Editing a nanobody against a TraR/DksA family regulator

The surface this nanobody covers is mostly helical, with a short stretch of loop, and mixes charged side chains with hydrophobic ones. It belongs to a TraR/DksA family transcriptional regulator from Rubrobacteraceae.

Target sequence: MSDGGIDRRFVERQRQRLLQLKEELERIQSGVEEDQRERREEGDFTQHDRGDQSQYLFSRSMDATLGEQVDRRLEEVNRALQKIEEGSYGVCDDTGERIPRGRLEAVPEAVRTLEAQQRYERERRPPA

Starting nanobody: QVQLVESGGGLVQPRGSLRLSCAASGFPVLLNPMSWYRQAPGKEREMVSTIGPIKGDTNYSDSVKGRFTISRDNAKNTVYLHMNSLKPEDTAVYYCNAESPYENPWGQGTQVTVSS

The predicted pose of the binder on its target:
């Protein structure tokens, strides 16, 4: 099926990108878990290198956010791979609309149009 | 929430250099494709440079290749555009953009003017 700019060659290229992305995310996930365990065991008394202090002061807060985003991204990657096997890659899970090719090229794990994803995220969040 | 804030624009002489910054909050730049776009008066917005997630593979439009460099500082959650050998045709508003499964935010833009 080649209509709409989503042909067999494009889908196979995206499969390879998704498999590589999955492997990379799994390596980051493992590294985040190891860093958090090491910090818990060592505490916060480690001195920082003076030469790059402004660049690394961010690390503790970033590790928590990074772990959450990696987990979510792995879920999306796995869903996208499943959709390739089902023949529905490029079709929005929520609305059935076509996901724009530009979005798929930038974010191969996208399973919703951006608008549908934003609506999905709002409905999952509790009111403040 | 998710935000992108561009800075570093200004007036510069031809063949000069300038560094633009895009500070992100609410998501890690490491995990998302990040791009710089520009829009000159009367023209459509065009891609200037991209940096991919994780490995950070870079791409450049032909008009800036060899003169501009995109980079990322994960510790500051910031993306940069280092612009060298600036020409009057580089005059534009420069925008930072992220594309993720969840958000596709744009910054408000920063003006770069190269005097003629």
């Amino acid at each position: 099926m080649s209509d709409g700019g989503i042909d067999r060659r494009f889908v196979e290229r995206q499969r390879q990108r998704l498999l590589q992305l999955k492997e990379e995310l799994e390596r980051i996930q493992s590294g985040v878990e190891e860093d958090q365990r090491e910090r818990r065991e060592e505490g916060d008394f480690t001195q920082h290198d003076r030469g790059d202090q402004s660049q690394y002061l961010f690390s503790r807060s970033m590790d928590a956010t990074l772990g959450e985003q990696v987990d979510r991204r792995l879920e999306e990657v796995n869903r996208a791979l499943q959709k390739i096997e089902e023949g529905s890659y490029g079709v929005c899970d929520d609305t059935g609309e076509r996901i724009p090719r530009g979005r798929l090229e930038a974010v191969p794990e996208a399973v919703r149009t951006l608008e549908a994803q934003q609506r999905y995220e709002r409905e999952r969040r509790p009111p403040a | 929430q998710v935000q992108l804030v561009e800075s570093g624009g200004g007036l510069v002489q031809p063949r000069g250099s300038l560094r633009l910054s895009c500070a992100a909050s609410g998501f890690p730049v490491l995990l998302n494709p990040m791009s710089w776009y520009r829009q000159a008066p009367g023209k459509e917005r065009e891609m200037v440079s991209t940096i991919g997630p994780i490995k950070g593979d870079t791409n450049y439009s032909d008009s800036v290749k060899g003169r501009f460099t995109i980079s990322r500082d994960n510790a500051k959650n910031t993306v940069y555009l280092h612009m060298n050998s600036l020409k009057p045709e580089d005059t534009a508003v420069y925008y930072c953009n992220a594309e993720s499964p969840y958000e596709n935010p744009w910054g408000q833009g920063t003006q770069v003017t190269v005097s003629s």

Structures and effects here are computed rather than measured, with each effect reflecting how a predicted interface is rated. Residues are numbered sequentially along each chain, not by an antibody scheme. Every edit is made to the binder, on the best version so far, called the working design.

1. Q: What does I54→Y do in CDR2? A: The predicted effect is strongly negative. I54 rests against target residues E24, L25 and I28, whereas the tyrosine design cannot be placed reliably. The ring is probably too bulky for this helical patch.

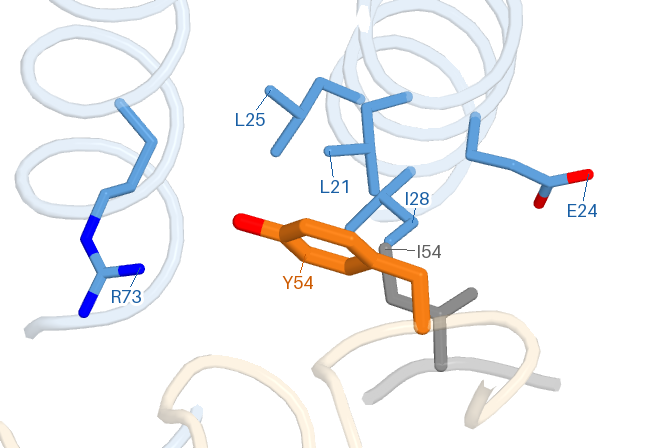
I54→Y beside target E24, L25 and I28, with the old side chain gray, the new one orange and target residues blue. Each close-up shows one of several predicted models, with close polar atoms joined by dashes; the text follows the consensus of the predictions, so the two can differ.

2. Q: How do N32→Y in CDR1 and E99→D in CDR3 fare together? A: Their predicted effect is negative. Position 32 trades a hydrogen bond to target R73 for packing, and the shorter D99 only grazes target A106, which E99 lies against. Binder P101 also loses contact with R73. Either edit could be responsible.

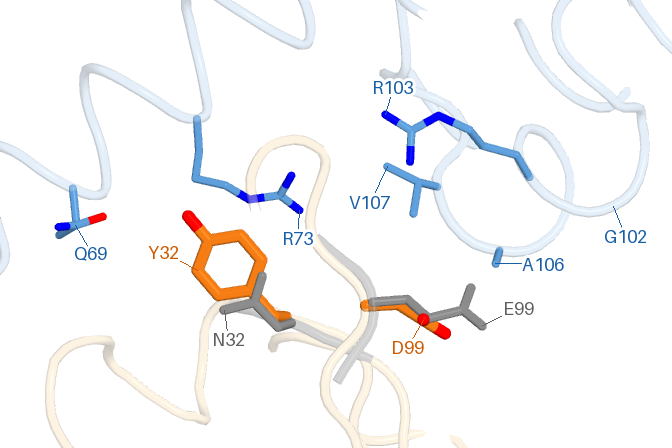
N32→Y and E99→D with target R73, A106 and V107.

3. Q: What follows from P101→Y and Y102→L in CDR3? A: The pair has a negative predicted effect. P101 contacts target R73, V107 and E109 and bonds to R103 through its backbone, while Y102 meets target R72, E76 and Q117. After the edits the binder shifts: Y101 just brushes target E121, and L102 makes a backbone hydrogen bond to it. New packing elsewhere apparently fails to make up for the displaced loop.

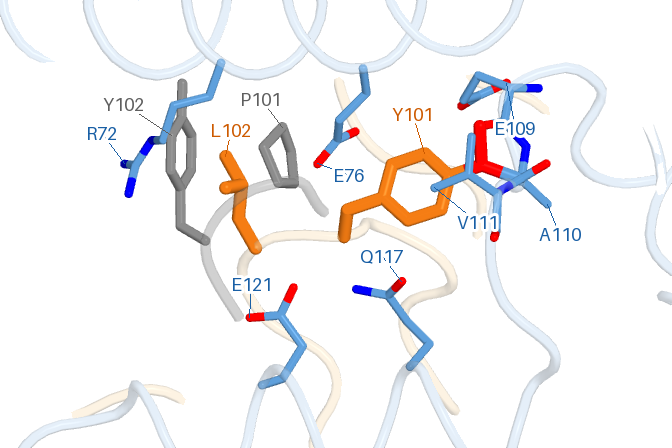
P101→Y and Y102→L near target R72, E76 and E121, with the old binder overlaid on the new pose.

4. Q: What about S100→W in CDR3? A: The effect is predicted to be negative. The S100 backbone hydrogen-bonds to target R103, and with tryptophan no dependable pose emerges. Tryptophan has the same backbone groups, so crowding by its side chain is a plausible cause.

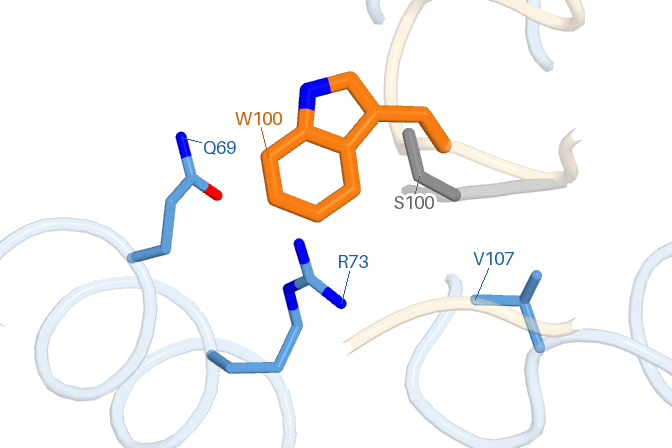
S100→W, overlaid on the earlier pose, with target Q69, R73 and V107.

5. Q: How does L31→S in CDR1 fare? A: It has a large negative predicted effect. L31 nestles against target L66, Q69 and V70, with a backbone hydrogen bond to R73. The serine design has no trustworthy placement, suggesting that a small polar group cannot replace this hydrophobic packing.

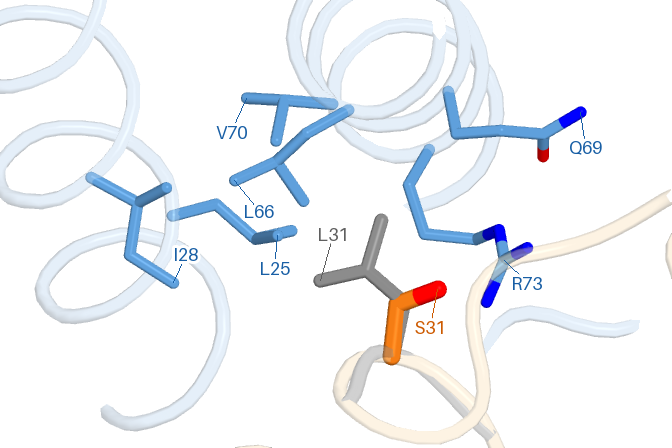
L31→S, overlaid on the earlier pose, with target L66, Q69, V70 and R73.

6. Q: What do K55→R in CDR2 and Y102→V do? A: The predicted effect is neutral, so neither is kept. The binder shifts, taking position 55 from target E24 to the like-charged target R17, and position 102 to target E68. Binder P101 loses several contacts, but gains such as a salt bridge from binder D57 to R17 may compensate.

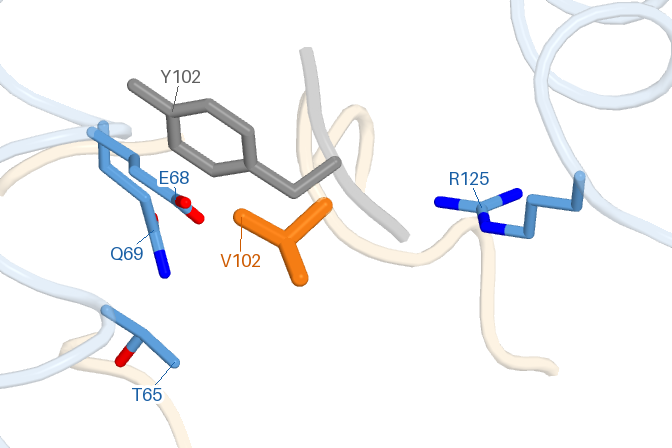
Y102→V near target T65, E68 and Q69, with the old binder overlaid on the new pose.

7. Q: What comes of E103→S in CDR3? A: The predicted effect is positive, and S103 joins the working design. Glutamate only skims target L114 and Q118, and serine only skims L114, so the contacts do not explain the gain.

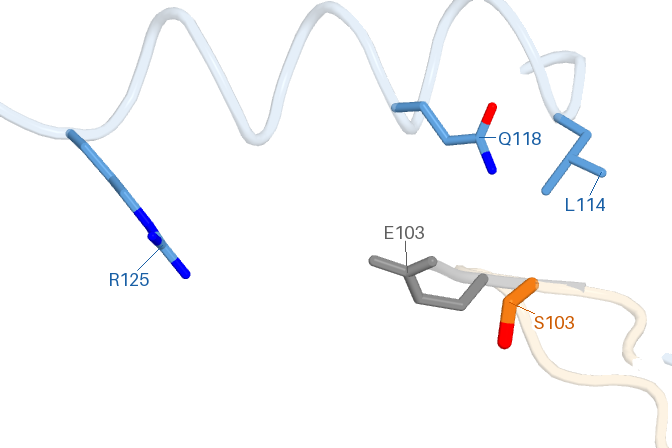
E103→S with target L114, Q118 and R125.

8. Q: How does a design with F27→H in CDR1 and S103→L fare? A: A strongly negative effect is predicted. F27 and S103 scarcely reach target Q69 and L114, respectively, yet the edited binder finds no reliable pose. F27 might support the shape of its loop, but the two edits cannot be separated.

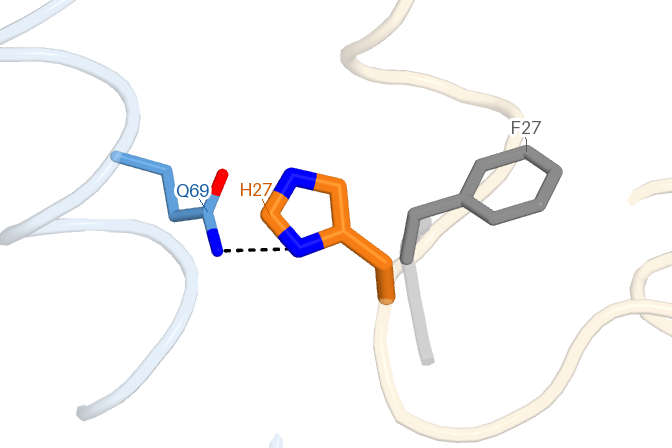
F27→H with target Q69.

9. Q: What does L30→F do in CDR1? A: Its predicted effect is negative. Leucine lightly touches target I28 and L66; phenylalanine presses against I28, and the binder moves. Binder E99 gains a salt bridge to target R103, but binder N32 and P101 both let go of target R73, which may cost more than the new contacts supply.

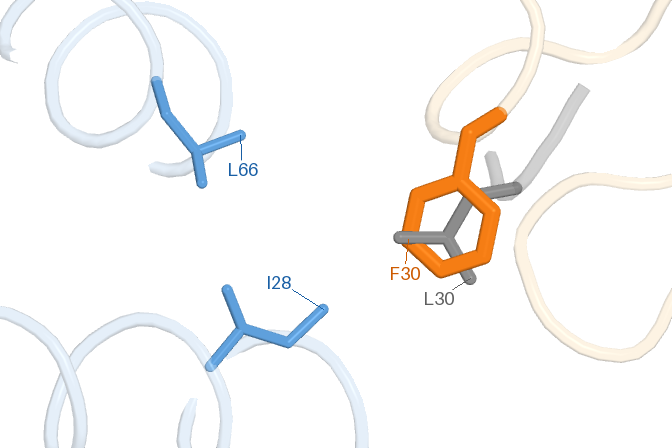
L30→F with target I28 and L66.

10. Q: What happens with P28→F and N32→D in CDR1? A: Together they have a positive predicted effect, and both enter the working design. P28 meets only target Q69, while the broader F28 also covers target T65 and L66. D32 puts a negative charge beside target R73, turning a hydrogen bond into a salt bridge. Both changes look helpful, though neither is tested alone.

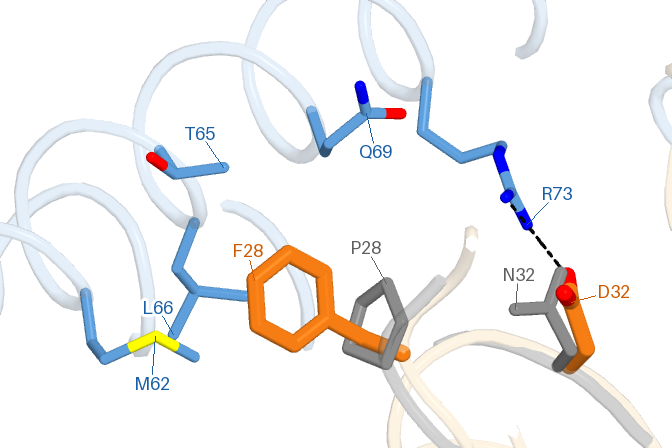
P28→F and N32→D with target T65, L66, Q69 and R73.

11. Q: What is the result of Y102→Q? A: The predicted effect is about nil, and tyrosine stays. Glutamine preserves the hydrogen bond to target E76 and the backbone bond to target Q118, while its packing moves from target E76 and Q117 to R72 and E121. An aromatic ring seems dispensable here.

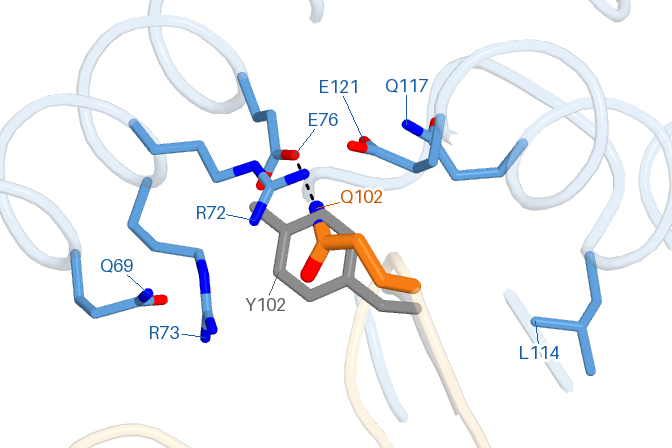
Y102→Q with target R72, E76, Q117 and E121.

12. Q: How does I54→V compare? A: It is predicted to be neutral and is not adopted. Valine, one carbon smaller, keeps contact with target E24 and I28 but gives up L25. A compact branched side chain appears sufficient.

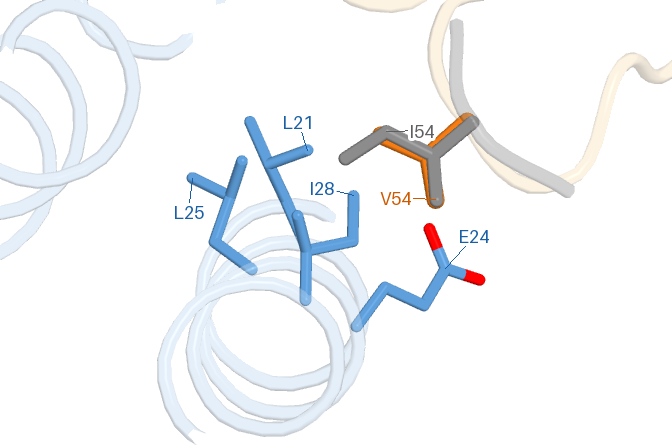
I54→V with target E24, L25 and I28.

13. Q: What do I54→L and P101→S do together? A: The predicted effect is large and negative. L54 retains the isoleucine contacts and adds target L21, and binder K55 gains a salt bridge to target E24. S101 keeps the backbone bond to target R103 but loses the packing against R73, V107 and E109. Losing proline's rigid ring is the likelier cause, although leucine may contribute.

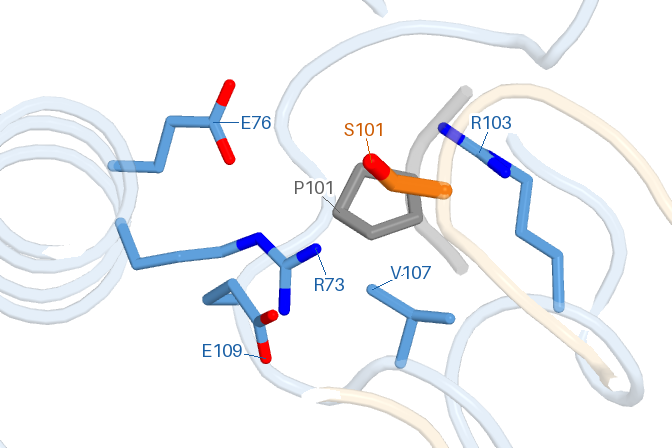
P101→S with target R73, R103, V107 and E109.

14. Q: What does S100→T change? A: The predicted effect is negligible, so serine remains. In these models both residues sit at the edge of contact with target R73, R103 and V107, and binder L31 loses its packing on target Q69 after the edit. There seems to be room for an added methyl group, though not for tryptophan.

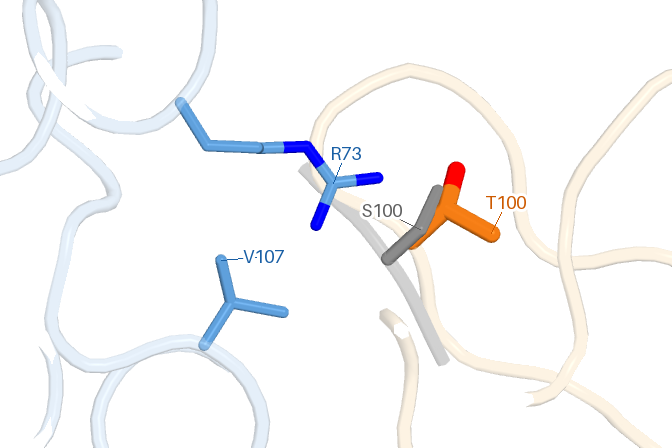
S100→T with target R73 and V107.

15. Q: How does Y102→N fare? A: The prediction is neutral, leaving the working design unchanged. Asparagine holds the backbone bond to target Q118 and hydrogen-bonds to target E121 instead of E76. Having several polar partners nearby may explain this position's tolerance.

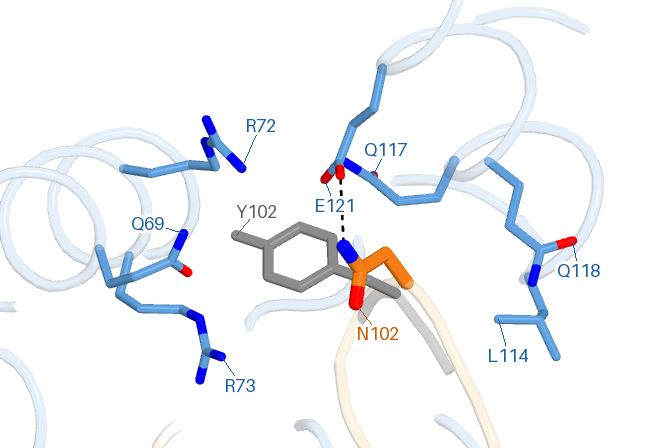
Y102→N with target Q117, Q118 and E121.

16. Q: What follows from P33→F in CDR1? A: A positive effect is predicted, and the working design takes up F33. Proline hardly reaches target A106, whereas phenylalanine lies against it. The small alanine probably leaves space that a hydrophobic ring can fill.

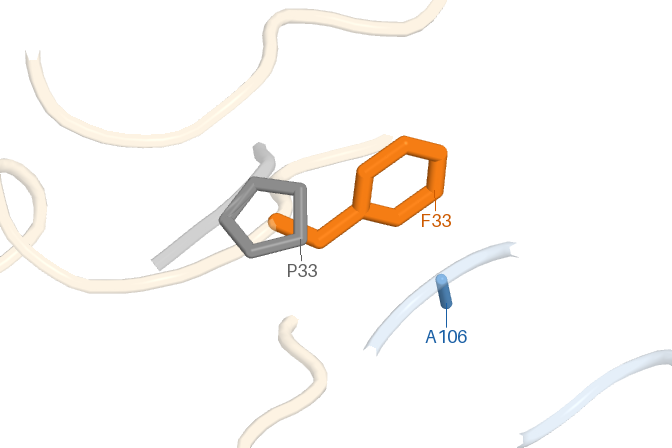
P33→F with target A106.

17. Q: What about L31→Y with P101→Y? A: Their predicted effect is strongly negative, with no credible pose. In the working design, L31 contacts target Q69 and V70, and P101 fits among target R73, E76, V107 and E109. Tyrosine may overfill either site or both.

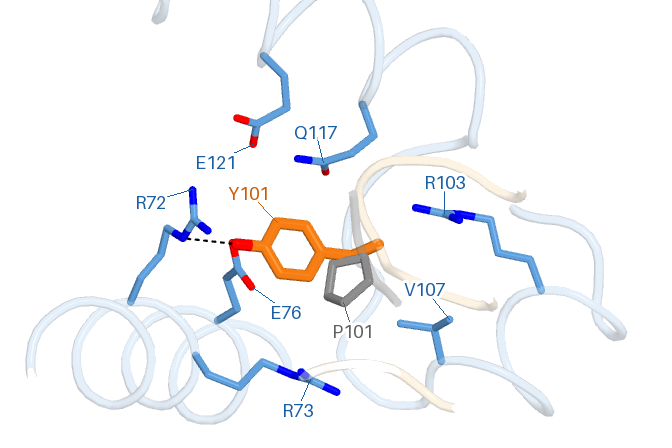
P101→Y with target R73, E76, R103 and V107.

The best design overall is design 16, which carries P28→F, N32→D, P33→F and E103→S. Relative to the start, the predicted effect is strongly positive, and the interface is modelled with confidence.

Final nanobody: QVQLVESGGGLVQPRGSLRLSCAASGFFVLLDFMSWYRQAPGKEREMVSTIGPIKGDTNYSDSVKGRFTISRDNAKNTVYLHMNSLKPEDTAVYYCNAESPYSNPWGQGTQVTVSS

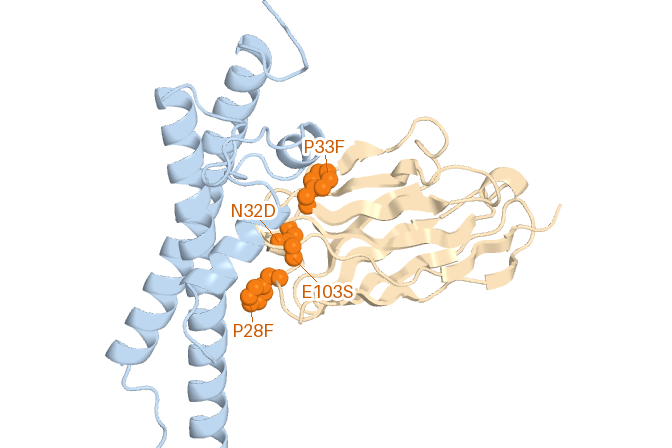
The final complex, with the target pale blue, the binder pale orange and side chains that differ from the start as orange spheres.

The predictions favor a binder that surrounds target R73 and covers the hydrophobic patches nearby. In CDR1, that means F28 and L31 against the target helix from T65 to V70, an acidic D32 facing R73, and an aromatic F33 on target A106, with F28 and D32 supported only as a pair. In CDR2, they favor isoleucine or valine at 54 against target E24 and I28. In CDR3, they favor a small residue at 100, proline at 101 with its backbone bonded to target R103, and serine over glutamate at 103, while 102 accepts tyrosine, glutamine or asparagine.

They disfavor aromatic bulk at binder positions 30, 54 and 100, and every design that replaces L31 or P101 fares worse. Extra contacts alone are a poor guide, since several designs gain some while losing those around target R73 and come out behind.